Side-chain swaps in a nanobody modelled against ubiquitin-related modifier 1

An aspartate in a loop of ubiquitin-related modifier 1 homolog gave the site studied here its character. With a second aspartate close by, it placed negative charge beside the leucine and isoleucine side chains of the target's strands. A nanobody of 126 residues was modelled against this surface. Every structure and every effect on binding described here was computed, and none was measured.

Target sequence: MTTLELQFGGGLEALFSHKKQMEVRVPDESVRTIKDLIEYIRTTLIRERHDMFISQGTLRPGILVLVNDVDWELVDAREYVLKEGDHISFISTLHGG

Starting nanobody: EVQLVESGGGLVQPGGSLRLSCAASGRTLSDYYLAWFRQAPGQEREFVAGIIWLVGFTLYADSVRGRFTNSRDNSKNTLYLQMNSLRAEDTAVYYCAARELYGGGNYRDENYFQYWGQGTLVTVSS

Here is the predicted structure of the unmutated complex.
Amino acid sequence: MTTLELQFGGGLEALFSHKKQMEVRVPDESVRTIKDLIEYIRTTLIRERHDMFISQGTLRPGILVLVNDVDWELVDAREYVLKEGDHISFISTLHGG
Amino acid sequence: EVQLVESGGGLVQPGGSLRLSCAASGRTLSDYYLAWFRQAPGQEREFVAGIIWLVGFTLYADSVRGRFTNSRDNSKNTLYLQMNSLRAEDTAVYYCAARELYGGGNYRDENYFQYWGQGTLVTVSS
């Protein structure tokens, strides 16, 4: 099990009963990378309005992803290997940049 | 270009409070990330708190979480740092900085920030 701190902002918190921050424990054998984490969130944590998070099979455009406050593109994006205690943030910026 | 002017620094006792202001001008901040950095004598400059301007999403260094509150007033183009429960180790020059939100990189790294204020001194001392 890997323990992560997830943060949601820019309106995405509505998908999670308005929780802006939550600690989650994920099975480390099946959720190893941020790609896996996105799928875990989609299938396990979101109950409705999935299109606010996923569009056409990938993360909706305009969602900023931070790994320990660093833009995920700097740390291998979807392929980033999750570490115990990581802070992963998903922030909708509304206009997709 | 973005121009930043900090204010609100001063001398305060341990356990006290101060509010810093950073007035921004030159353009609207909707595509910007603003942050506070601080530098104590003999130390490297360190990230304190940041904010995604458009949506108000805030980030904090672990050393200040729970004591400092980062906020902004969009109508005045002003960033605020409310500092409570101040300690001697909070003594530093505090800088306001700005960068484009979508420029990638590290949001805690001063080298990604394009615009800087001149700093305001905070001294926490008996």

Residues were numbered sequentially along each chain, not by an antibody scheme. Initially, the nanobody's CDR2 loop lay over target Q7, G9, G10 and I91, while CDR3 reached target T93 and the two aspartates, D69 and D71. Each design made several swaps in the parent, meaning the best nanobody up to that point.

The first design combined V55Q, L59Q and G105Y. V55 had rested on target G10, L59 on target L66 and D69, and G105 had shared a backbone hydrogen bond with target D71. The predicted outcome was a loss of affinity. No reliable pose emerged, so the cause was uncertain, although both glutamines put polar groups where nonpolar ones had packed.

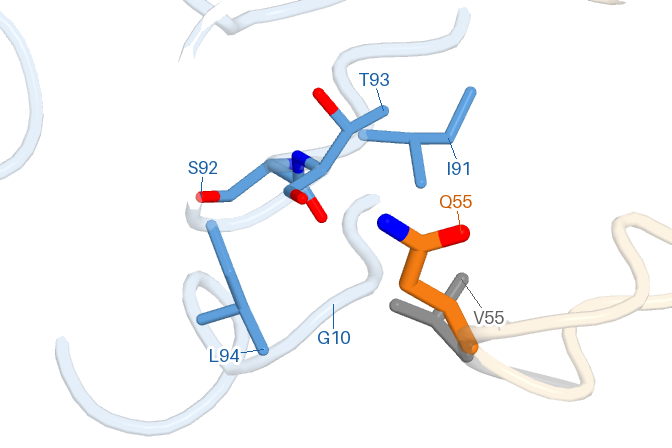
V55Q overlaid on the parent's pose near target G10, I91 and T93, with the old side chain gray, the new one orange and target residues blue. Dashes in these pictures mark polar contacts in a single prediction; the text follows the consensus of the predictions, so the two can differ.

The second design carried F57W, L59Y and G105A, enlarging the ring that lay against target Q7, G9 and I91 and the residues beside target L66 and D71. Its computed interface was worse than the parent's. The complex could not be modelled with confidence, perhaps because of the added bulk.

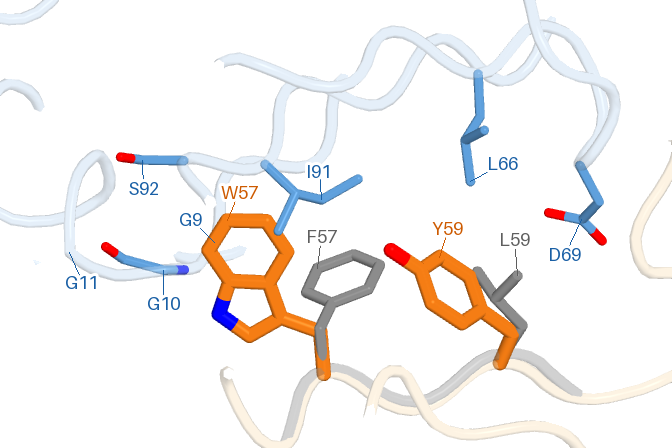
F57W and L59Y overlaid on the parent's pose, beside target G9, L66, D69 and I91.

L54S, Y102S and Y107L came next. L54 had grazed target T93 and H95, Y102 had hydrogen-bonded to target T93, and Y107 had leaned on target L66 and D71. With these swaps, binding was predicted to weaken. The nanobody found no dependable placement, and shrinking three side chains together may have removed too much contact surface.

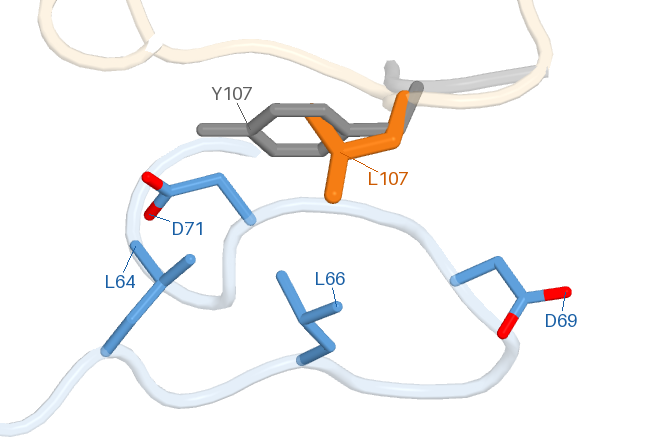
Y107L overlaid on the parent's pose, with target L64, L66, D69 and D71.

The fourth design paired I52Y with Y112V. I52 had sat against target I91, whereas Y112 had only brushed target L74. The pair made a looser predicted binder, with no settled pose. A tyrosine may have fitted poorly where two isoleucines had met, but its effect was not isolated.

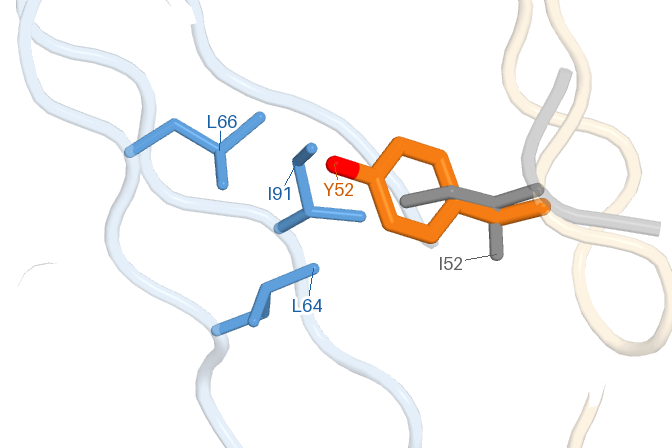
I52Y beside target L64, L66 and I91.

F57E and G105K put charges in place of the ring on target Q7, G9 and I91 and the glycine bonded to target D71. This variant was expected to bind less tightly than the parent, and its position was unresolved. Burying a carboxylate against nonpolar atoms is costly, which could have outweighed any attraction between the lysine and the target's aspartates.

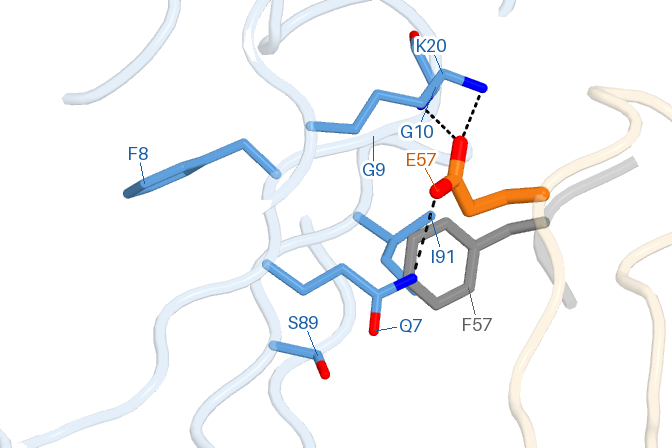
F57E among target Q7, G9, K20 and I91.

In the sixth design, I52W and Y102T altered the contact with target I91 and the hydrogen bond to target T93. The prediction was lower affinity, without a trustworthy structure. Tryptophan, like tyrosine, may have been too large at position 52, and threonine holds its hydroxyl much nearer the backbone than Y102 did.

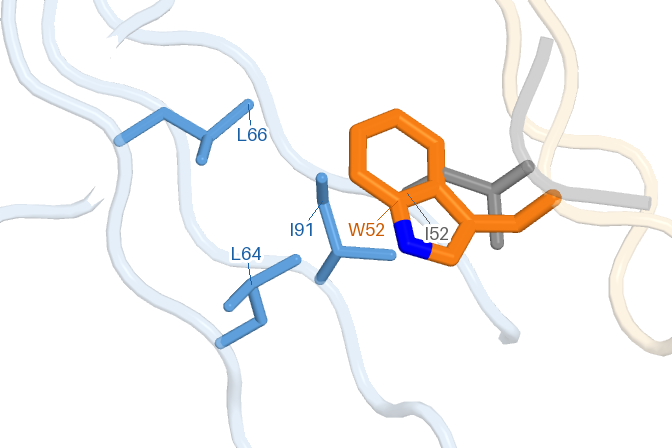
I52W beside target L64, L66 and I91.

The seventh design brought together L59Q, Y102F and G105P, at residues that had met target L66 and D69, target T93 and target D71, respectively. The modelled interface fell short of the parent's, and no clear pose formed. Phenylalanine lacks tyrosine's hydroxyl, and proline restricts the backbone and has no amide hydrogen, so lost hydrogen bonds were a plausible cause.

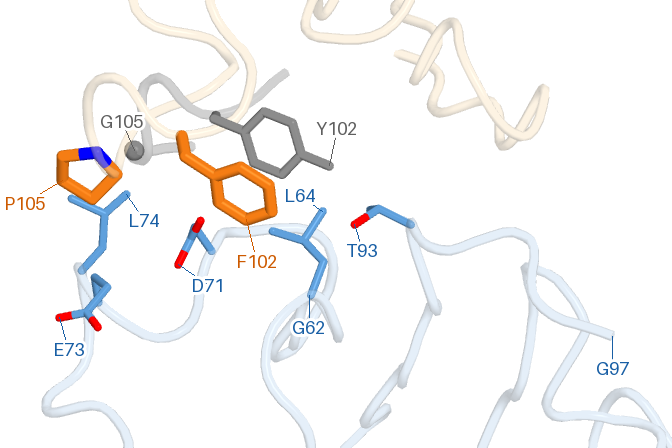
G105P and Y102F with target G62, L64, D71 and T93.

F57I, Y107R and R108N replaced the ring on target Q7, G9 and I91, the ring on target L66 and D71, and the arginine salt-bridged to target D69. Their introduction was expected to weaken binding. No new contacts could be assigned, but neutral asparagine cannot form a salt bridge, and arginine seemed a poor partner for target L66.

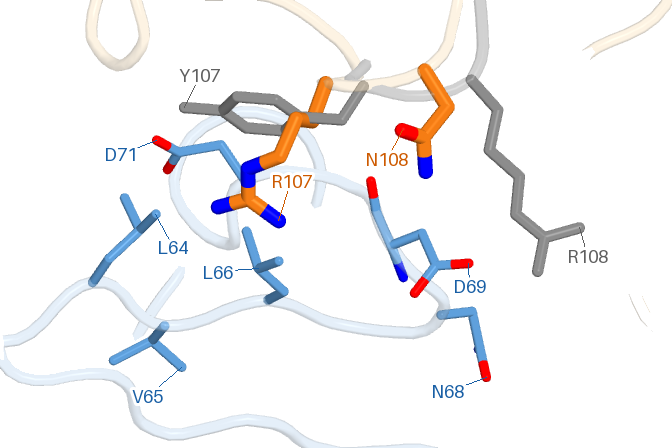
Y107R and R108N overlaid on the parent's pose, near target L66, D69 and D71.

The ninth design made the swaps Y107W and Y112M, where one tyrosine had covered target L66 and D71 and the other had skimmed target L74. By prediction it was a looser binder, and the starting nanobody remained the parent. The pose was uncertain, leaving crowding by the larger indole ring as only a possibility.

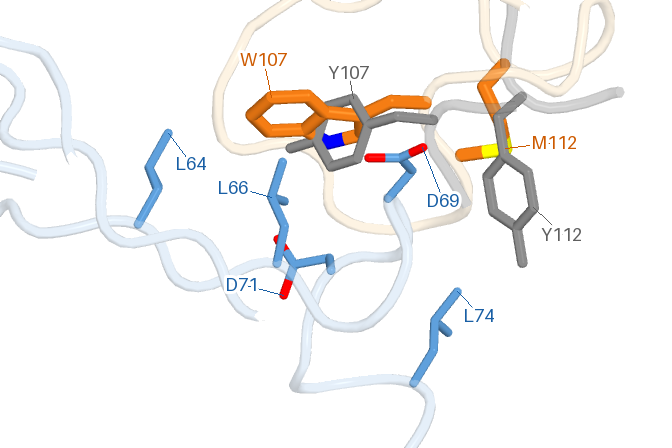
Y107W and Y112M with target L66, D71 and L74.

The tenth design carried Y102R and R108K. Y102 had packed against and hydrogen-bonded to target T93, and R108 had paired with target D69. The variant was predicted to bind far more tightly and became the parent. R102 retained a hydrogen bond to target T93 and added one to the backbone of target G62, while K108 preserved the salt bridge. Arginine's reach and multiple hydrogen-bond donors offered a likely explanation, though neither swap was tested alone.

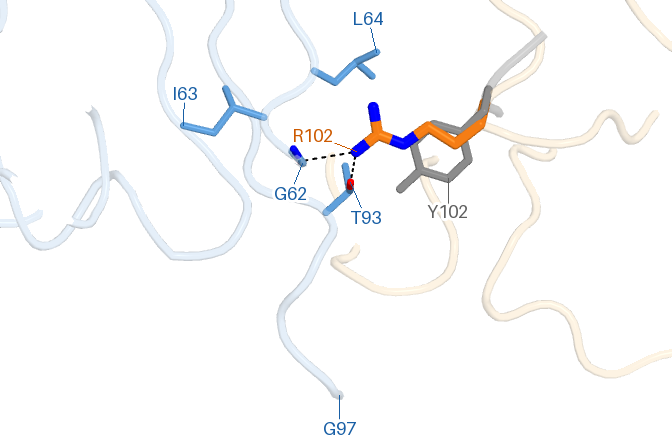
Y102R beside target G62, L64 and T93.

L59Q, L101N and Y107V were made in this new parent. L59 had touched target L66, L101 had touched target T93, and Y107 had lain on target L66 and D71 while bonding to target D69 backbone to backbone. The predicted outcome was a large loss of affinity, with no credible pose. Two polar replacements and a short valine probably stripped away hydrophobic packing.

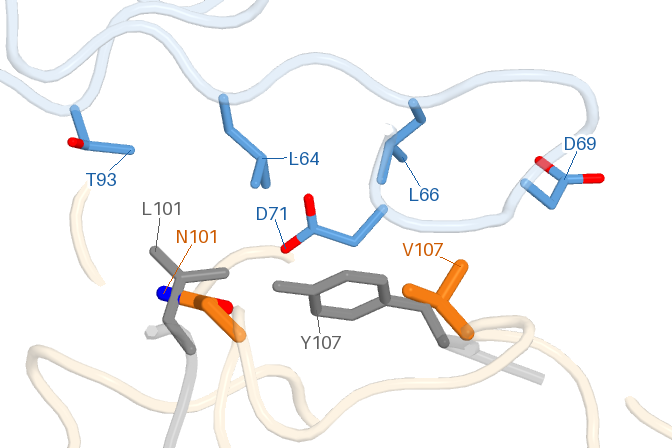
Y107V and L101N with target L64, L66, D69 and T93.

The twelfth design combined R102A, at the residue bonded to target G62 and T93, with K108R, at the partner of target D69. Its computed interface was far worse than the parent's. R108 still made the salt bridge, but A102 held no lasting contact with the target. This pointed to the loss of R102 as the cause, without excluding an advantage of lysine at position 108.

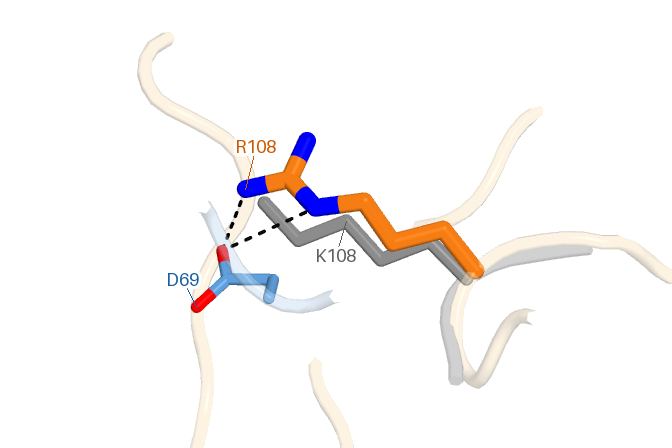
K108R facing target D69.

G105S and N106S changed the glycine bonded to the backbone of target D71 and the asparagine resting on target V70. With both in place, binding was predicted to weaken greatly, and the nanobody could not be placed reliably. Glycine permits backbone angles and close approaches that other residues resist, so even serine may have disturbed this stretch of CDR3.

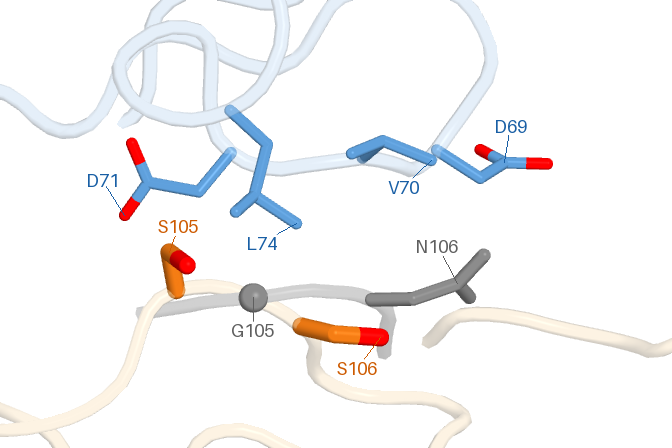
G105S and N106S near target D69, V70 and D71.

The fourteenth design paired L54S with E100L. In the parent, L54 lay against target G96, and E100 had no persistent target contact. The swaps made a tighter predicted binder, and both were carried forward. S54 only lightly met target T93 and H95, and L100 made no steady contact, so the contacts did not explain the gain. Removing a negative charge from a loop facing an acidic patch may have helped.

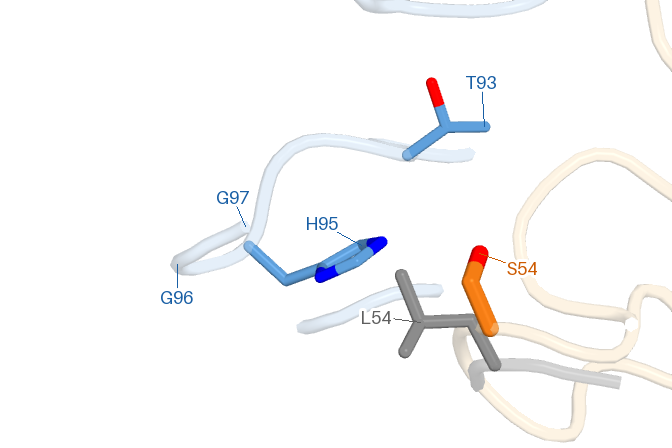
L54S beside target T93, H95 and G96.

L59Q, G105N and K108N followed. L59 had by then only grazed target L66 and D69, while G105 still bonded to target D71 and K108 to target D69. The variant was expected to bind far less tightly than the parent and gave no convincing pose. Losing the positive charge and the glycine could each have contributed.

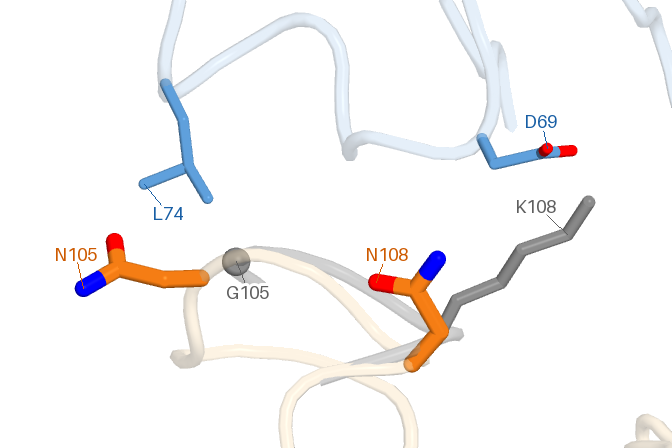
G105N and K108N with target D69 and L74.

The sixteenth design carried V55A, N106S and Y107L. V55 had contacted target G10 and T93, N106 target V70, and Y107 target L66, D71 and the backbone of D69. The predicted outcome was a gain of affinity, and the swaps were kept. A55 and S106 made only glancing contacts, while L107 retained the packing on target L66 and the backbone bond to target D69. L101 moved from target T93 to L64, and R102 exchanged its hydrogen bonds to target G62 and T93 for a salt bridge with target D71. Removing the tyrosine ring may have opened that aspartate to the arginine. Y107L and N106S had both appeared in designs predicted to bind less well, so those losses probably reflected the accompanying swaps or a different parent.

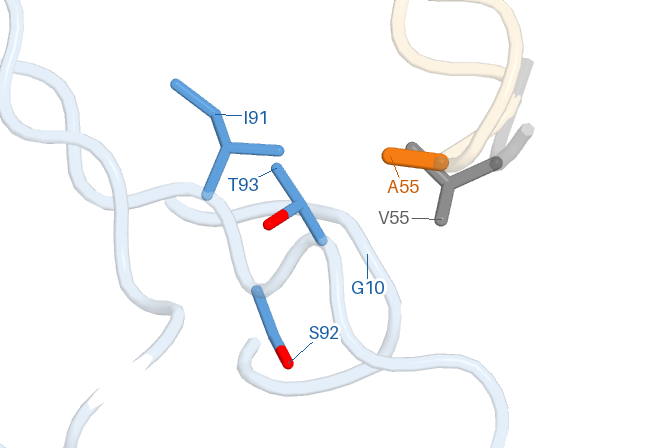
V55A beside target G10, I91, S92 and T93.

This design was the best overall, with predicted binding far better than at the start. It differed from the starting nanobody by L54S, V55A, E100L, Y102R, N106S, Y107L and R108K.

Final nanobody: EVQLVESGGGLVQPGGSLRLSCAASGRTLSDYYLAWFRQAPGQEREFVAGIIWSAGFTLYADSVRGRFTNSRDNSKNTLYLQMNSLRAEDTAVYYCAARLLRGGGSLKDENYFQYWGQGTLVTVSS

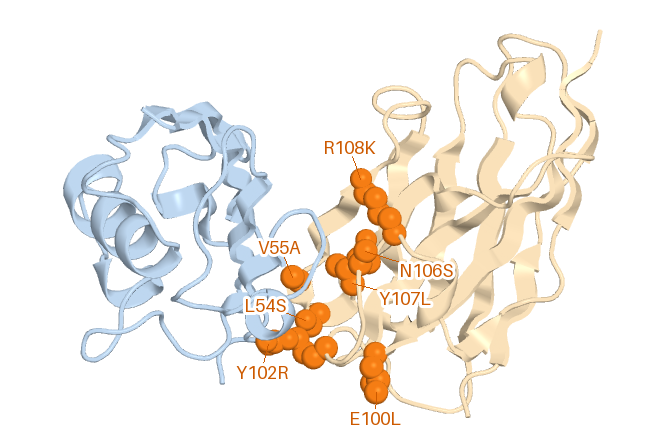
The whole final complex, with the target pale blue, the nanobody pale orange and side chains that differ from the start as orange spheres.

The predictions favored a binder that covered the target's strands with nonpolar side chains and met its loop aspartates with positive charges. In the confidently modelled final complex, I52 and F57 shared target I91, with F57 also lying over target Q7 and G9, while L101 and L107 covered target L64 and L66. R102 paired with target D71 and leaned on target L64, and K108 paired with target D69, a bridge that arginine could also make. Backbone hydrogen bonds linked L107 to target D69 and S54 to target H95, and small residues sufficed at binder positions 54, 55 and 106.

The predictions disfavored designs with large aromatics at binder position 52, replacements of F57 or L59, a polar residue at 101, a short one at 102 or a neutral one at 108. Every design that replaced G105 also fared worse, although its bond to target D71 was not among the main contacts of the final model. Because all swaps came in groups, these were tendencies and not isolated effects. Together they favored keeping that glycine, with moderately sized hydrophobic residues over the strands and a long, positively charged side chain for each aspartate.